The target is the universal stress protein UspA from Oxalobacteraceae.

Target sequence: MFKKILLATDGSELSDKAVQAALQFAKEHGSKIVGLSVATIYPYFPVYGMEATSGEFAQAISKEAEKYVHKIATHAASLGVDAEVHVVEGTSASDEIIKAADKYHCDAIFMASHGRKGLDKFLLGSEAQKVLVHSKLPVTIFK

Starting minibinder sequence: MEYEYTEEEALRIAAENRRIGPMIIGFRLKDGRILNVDVEGDTAALYELTDDDRLKLLAEIPLPQ

Modelled complex:
């Protein structure tokens, strides 16, 4: 049984289903949830000269990520599930997910396969695959 | 590697978790392989994730219980 689960969300419909399933699992098993959203920032300025900036763009990305984790916290409270939630900024969602699971001493990672269907339908999304390859913890990926 | 599993343990965990819906559960096994258990209802497809990040089908089996 998993005692402390890192639950990653990107706000997609599939992530919302994963959140619902994870919280129901946690309620049934007495697990603690650490909810995480990664505010993905770009390390490279686009060639086409889009507005460069900067703090406003990063703030908007972080504000969206806060909405996503707030949904986890609200839903967990309504179910009586012990949860804490965090937003991190980073260039690699998979790296930040793995680092957070270690930082908060989680024993499992729960996440959705992908928010989009832009990848091979027989394979996971690229971030989910990277987590599977690099995580030492069991990784549950909701389809 | 703090959380390494036998194949039998991985299958038990996958079977217990099937109730939450369709999913893939990845485990690092004690023998060094990365096993992906693709759960659909009462059956699972077992894959090994190879060094080149490809999935090699090992078996399709019924889940216990």

All structures and binding effects described here were predicted by computation, and none was measured.

## Mutant 1: Gly26Glu

Gly26Glu, in the binder's first strand, was predicted to be harmful. Gly26 had formed a backbone hydrogen bond with target Val139, whereas the mutant could not be placed on the target with confidence. Glycine has no side chain, so a charged glutamate probably crowded a spot where the two backbones must lie close. The starting design was kept.

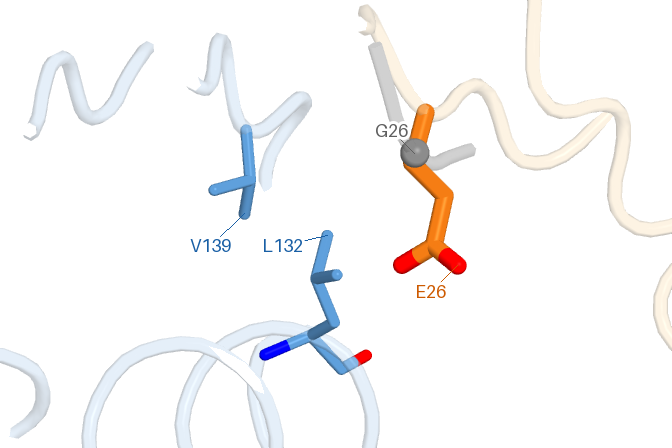
Binder Gly26Glu near target Leu132 and Val139, with the old residue in gray, the new side chain in orange and target residues in blue. The close-ups each come from a single predicted structure, whose polar contacts are dashed; the description keeps to bonds found in a majority of the models.

## Mutant 2: Met23Leu

Met23Leu, in the same strand, was predicted to be harmless. Leucine rested against target Thr140 as methionine had, and binder Ile25 also gained contact with that threonine. Either hydrophobic side chain seemed able to cover this spot, and the mutation was not carried forward.

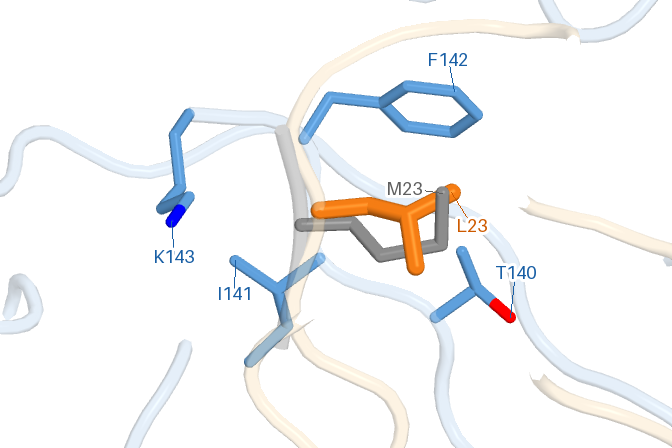
Binder Met23Leu beside target Thr140, Ile141, Phe142 and Lys143.

## Mutant 3: Asn17Gly, Ile24Thr, Asn36Ser

With Asn17Gly, Ile24Thr and Asn36Ser together, the modelled interaction got weaker. In the binder's helix, position 17 lost its contact with target Phe25. In the first strand, Thr24 kept the backbone hydrogen bond to target Ile141 but lost isoleucine's contact with target Leu124. Ser36, like asparagine, only grazed target Leu132.

New contacts, from binder Ile25 to target Thr140 and binder Leu55 to target Phe122, did not compensate. Smaller side chains probably left hydrophobic surface uncovered, though no single mutation can be blamed.

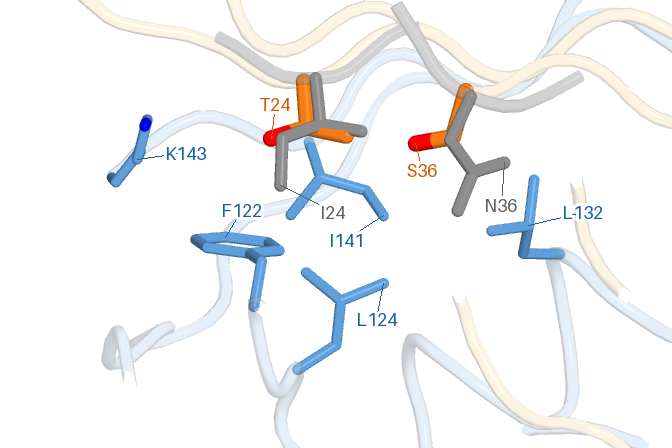
Binder Ile24Thr and Asn36Ser with target Phe122, Leu124, Leu132, Ile141 and Lys143.

## Mutant 4: Asp51Glu

Asp51Glu, in a binder loop, left the score essentially unchanged. Neither residue made a lasting contact with the target, so lengthening the acidic side chain had little to act on. The starting design remained the best so far.

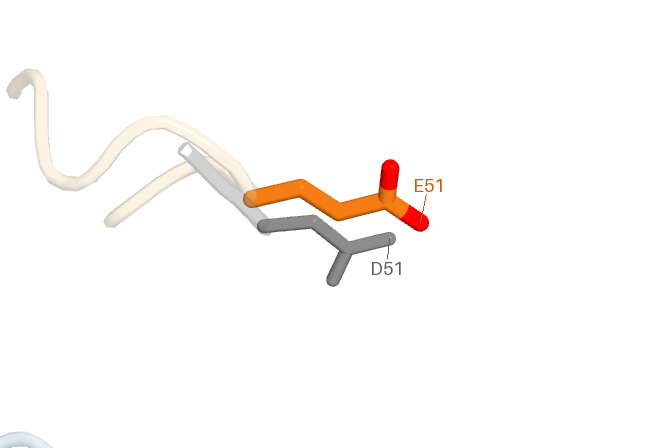
Binder Asp51Glu, with no target residue near enough to draw.

## Mutant 5: Pro22Tyr

The Pro22Tyr mutant was predicted to bind more weakly. In the loop leading into the binder's first strand, Pro22 had lain against target Lys143 and shared a backbone hydrogen bond with it. With tyrosine, no reliable binding arrangement emerged. Proline restricts backbone rotation and may have held the loop in shape for that bond, which a bulky tyrosine would not do.

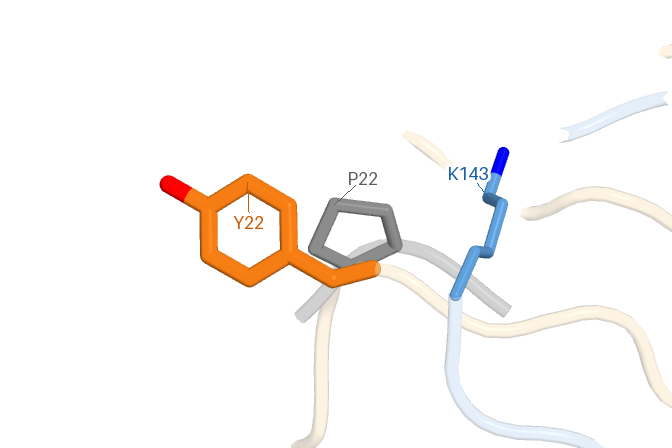
Binder Pro22Tyr next to target Lys143.

## Mutant 6: Leu49Thr

Leu49Thr, in the binder's third strand, was predicted to be tolerated. Leucine had sat against target Val133, which the shorter threonine hardly reached. Binder Ile34 took up contact with Val133, and binder Ile25 with target Thr140, perhaps offsetting the loss. Leu49 was retained.

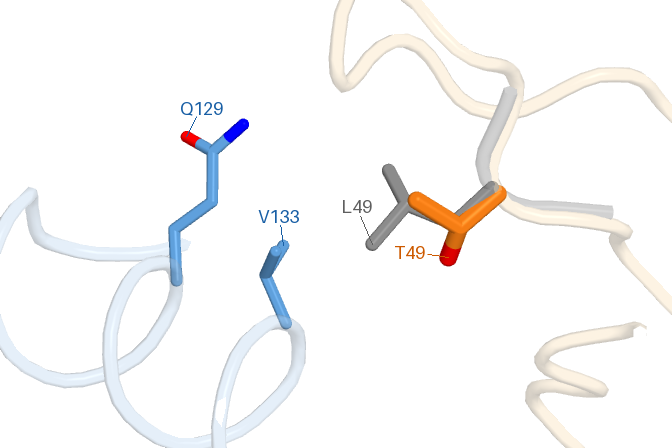
Binder Leu49Thr near target Gln129 and Val133.

## Mutant 7: Glu16Pro, Gly26Glu, Glu40Gly

The combination of Glu16Pro, Gly26Glu and Glu40Gly was far inferior by the score, and its placement on the target was uncertain. Binder Glu16 had made no stable contact, Gly26 had bonded to the backbone of target Val139, and Glu40 had formed a salt bridge with target Lys143. Gly26Glu was already harmful alone. A helix-breaking proline at 16 and the lost charge at 40 may have added to the damage, but their effects cannot be separated.

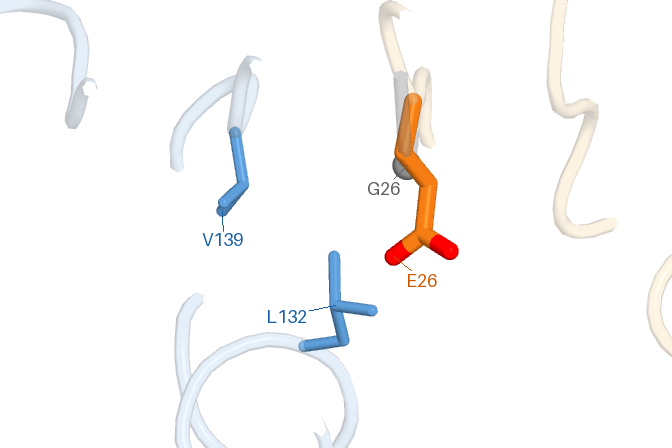
Binder Gly26Glu, one of this mutant's mutations, near target Leu132 and Val139.

## Mutant 8: Ile20Met

Ile20Met, in the binder's helix, was predicted to be advantageous. Isoleucine had touched target Phe25 and Phe142, and methionine kept both while also reaching target Phe110. Its longer, unbranched side chain can bend between aromatic rings, and its sulfur interacts well with them, which probably suited this phenylalanine cluster. This became the best design so far.

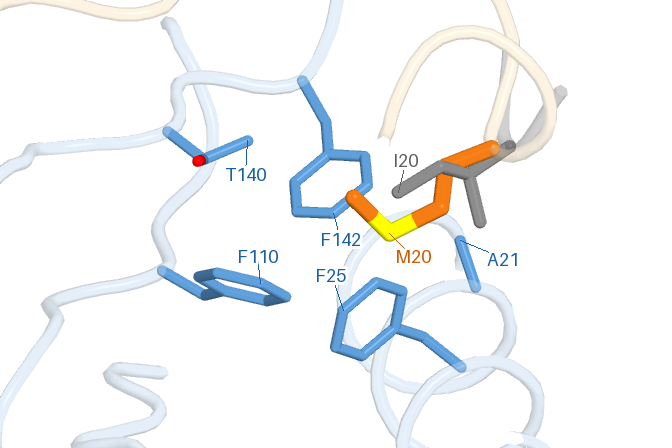
Binder Ile20Met among target Ala21, Phe25, Phe110, Thr140 and Phe142.

## Mutant 9: Glu40Ile

Adding Glu40Ile to the Met20 design was predicted to be harmful. In this background, Glu40 in the binder's second strand no longer contacted the target consistently, and neither did isoleucine. A salt bridge even appeared between binder Arg19 and target Glu28. The contacts therefore do not explain the decline, although a negative charge near target Lys143 may have helped from a distance. Glu40 stayed.

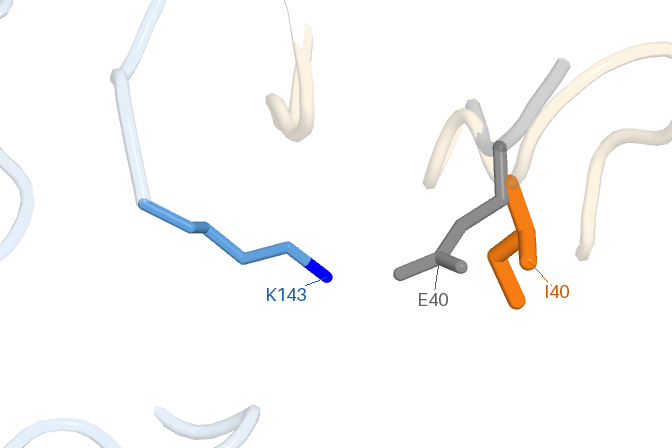
Binder Glu40Ile near target Lys143.

## Mutant 10: Phe27Arg

Phe27Arg, in the binder's first strand, was predicted to be severely damaging. Phenylalanine had lain against target Pro138, while the arginine mutant gave no trustworthy model of the complex. An aromatic face fits well against a proline ring, and a flexible, charged side chain was probably a poor substitute for that nonpolar surface.

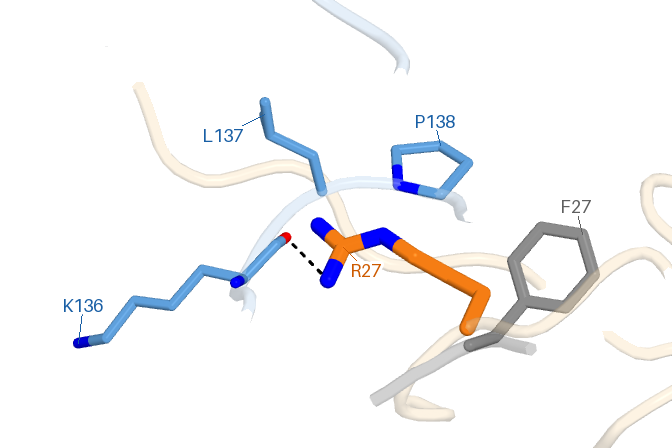
Binder Phe27Arg beside target Lys136, Leu137 and Pro138.

## Mutant 11: Arg19Pro, Phe27Ala, Leu55Phe

The mutant carrying Arg19Pro, Phe27Ala and Leu55Phe was predicted to bind much more weakly, and its position on the target was unresolved. Of the original binder residues, only Phe27 had a steady target contact, with Pro138. Losing that ring again accompanied a large decline, but proline in the helix or extra bulk in the fourth strand could also have disturbed the binder's fold. The Met20 design remained the best so far.

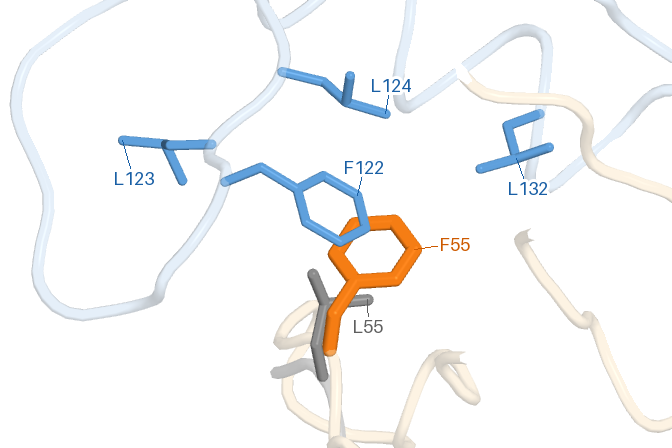
Binder Leu55Phe with target Phe122, Leu123, Leu124 and Leu132.

## Mutant 12: Asn17Gln

With Asn17Gln, in the binder's helix, the modelled interaction got much stronger. Asparagine had touched only target Phe25. Glutamine kept that contact, reached target Phe110 and hydrogen-bonded to target Thr140, while binder Glu16 gained a hydrogen bond to target His29.

The additional methylene group apparently let the side chain lie along the aromatic rings and still deliver its amide to a polar partner. Glutamine also suits helices better than asparagine does. Gln17 joined Met20 in the best design so far.

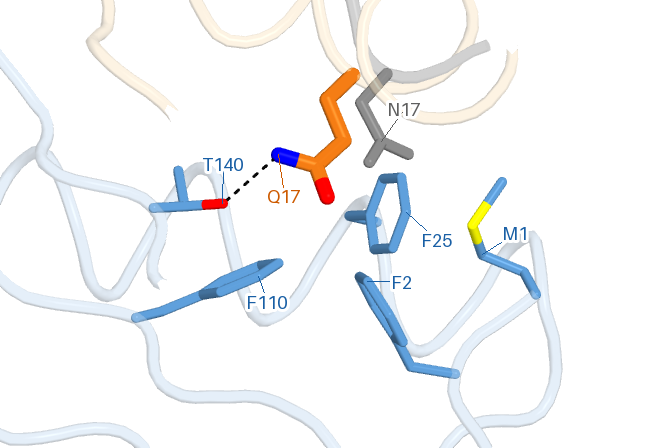
Binder Asn17Gln with target Met1, Phe2, Phe25, Phe110 and Thr140.

## Mutant 13: Met23Leu, Asp51Pro, Pro62Glu

Together, Met23Leu, Asp51Pro and Pro62Glu were superior by the score. Binder Leu23 kept methionine's contact with target Thr140 and added target Phe142, and binder Gln17 now nestled against Thr140 as well. Positions 51, in a loop, and 62, in the fourth strand, had no stable target contact before or after.

Closer packing around Leu23 is a plausible explanation, but Met23Leu alone had been neutral in the starting design. The gain may have depended on Gln17 and Met20, or on the accompanying mutations. All three were carried forward into the best design so far.

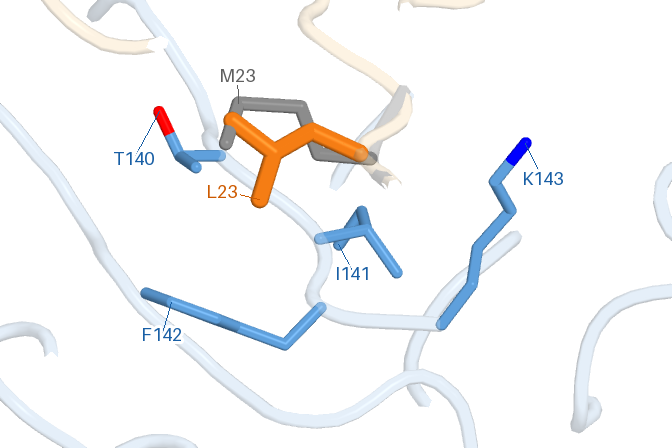
Binder Met23Leu with target Thr140, Ile141, Phe142 and Lys143.

## Mutant 14: Leu57Phe

Leu57Phe, in the binder's fourth strand, was predicted to be harmless. Neither side chain engaged the target, so the larger hydrophobic group presumably had nothing there to cover. It was not adopted.

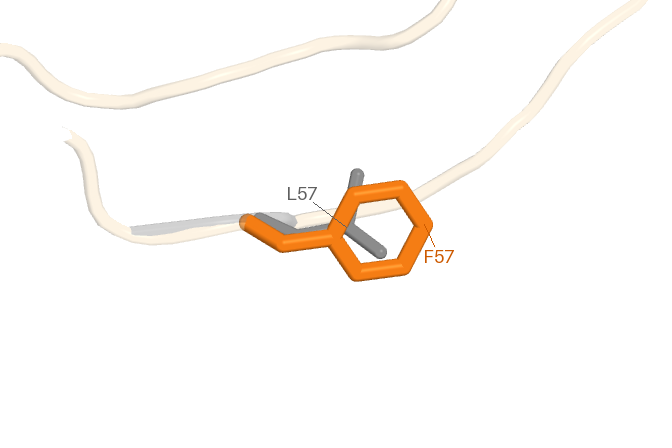
Binder Leu57Phe, with no target residue close enough to show.

## Mutant 15: Glu16Arg

Glu16Arg, in the binder's helix, was predicted to be tolerated. Glutamate had leaned on target Met1 and hydrogen-bonded to target His29, and arginine kept only the Met1 contact. Since even reversing the charge made little difference, the hydrogen bond probably contributed little. Glu16 was kept.

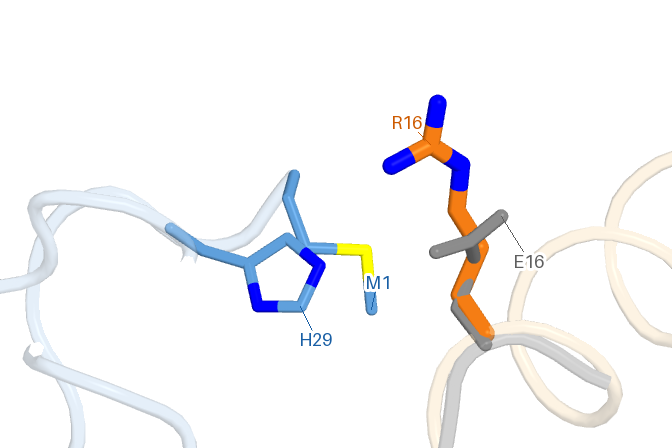
Binder Glu16Arg beside target Met1 and His29.

## Mutant 16: Asp53Gly

With Asp53Gly, in the binder's fourth strand, the modelled interaction stayed about as strong. Aspartate had only brushed target Gln129 and Val133, and glycine brushed just Gln129. The bond between binder Glu16 and target His29 also disappeared. These contacts seemed marginal, and the best design so far was unchanged.

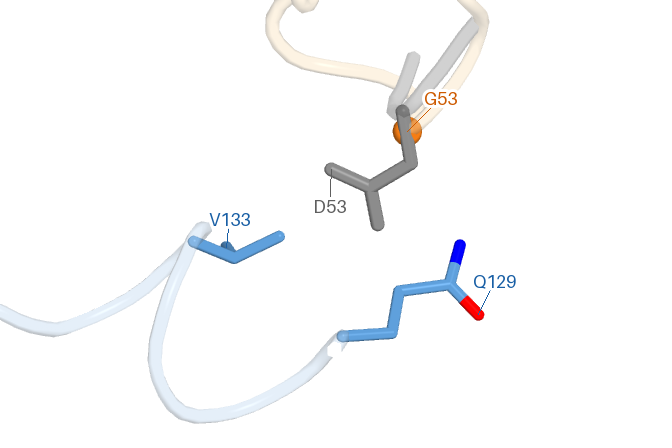
Binder Asp53Gly near target Gln129 and Val133.

## Mutant 17: Glu16Lys

The Glu16Lys mutant was neither superior nor inferior by the score. Like arginine, lysine maintained the contact with target Met1 and gave up the hydrogen bond to target His29. All three residues have a nonpolar stem, which may be enough to meet Met1 whatever the charge at the tip. Glu16 again stayed.

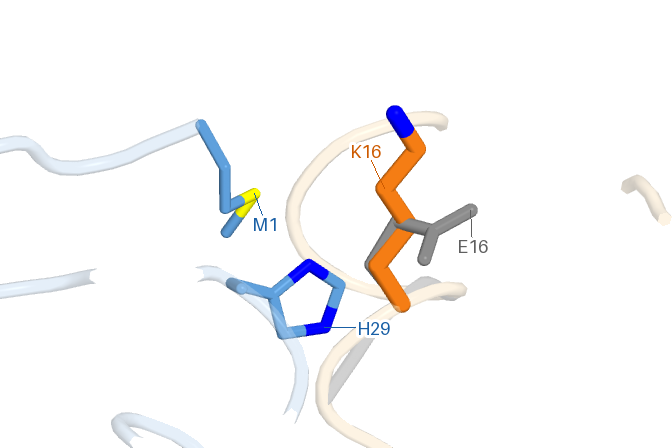
Binder Glu16Lys beside target Met1 and His29.

## Mutant 18: Gln17Gly

Gln17Gly was predicted to be damaging. Binder Gln17 had contacted target Phe25, Phe110 and Thr140 and hydrogen-bonded to the threonine, whereas glycine scarcely met Phe25. Binder Leu23 also lost target Phe142, and a restored salt bridge between binder Glu40 and target Lys143 did not compensate. This supports the inference that position 17 needs reach, although glycine may also have loosened the helix.

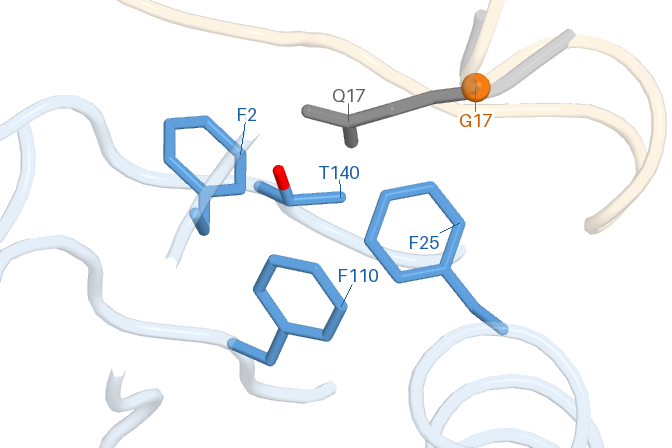
Binder Gln17Gly with target Phe2, Phe25, Phe110 and Thr140.

## The final design and the target's preferences

The best design overall was mutant 13, carrying Asn17Gln, Ile20Met, Met23Leu, Asp51Pro and Pro62Glu. It was far superior to the starting design by the score, and its interface was predicted with confidence.

Final sequence: MEYEYTEEEALRIAAEQRRMGPLIIGFRLKDGRILNVDVEGDTAALYELTPDDRLKLLAEIELPQ

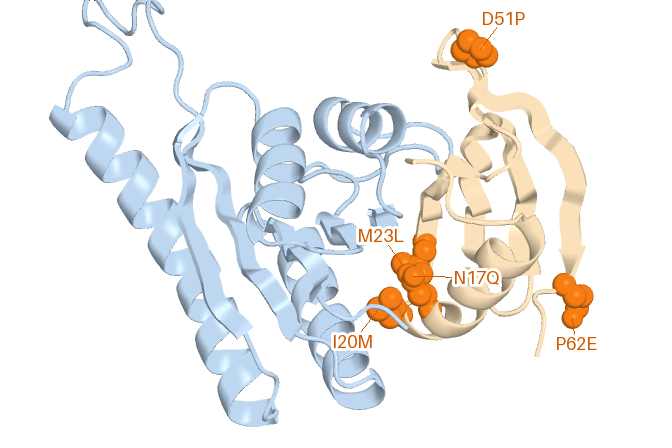
The final complex, with the target in pale blue, the binder in pale orange and side chains that differ from the start as orange spheres.

The predictions favor a binder that pairs a strand with the target's last strand. Binder Pro22, Ile24 and Gly26 make backbone hydrogen bonds to target Lys143, Ile141 and Val139, and aromatic Phe27 covers target Pro138. Binder Arg28 bonds to the backbone of target Val133 and Ser135, and Asp38 forms a salt bridge with target Lys143, though neither was varied.

They also favor long side chains reaching from the binder's helix to target Phe25, Phe110 and Phe142: flexible, hydrophobic methionine at 20, and glutamine at 17, which can bond to target Thr140 too. Beside them, hydrophobic leucine or methionine suits binder position 23. Positions 16, 49, 51, 53 and 57 tolerated the single mutations tried.

The changes the predictions argue against are glutamate at 26, tyrosine at 22, arginine in place of the ring at 27, glycine at 17 and isoleucine at 40. Prolines within the helix and a smaller residue at 24 also look risky, though they appeared only alongside other mutations.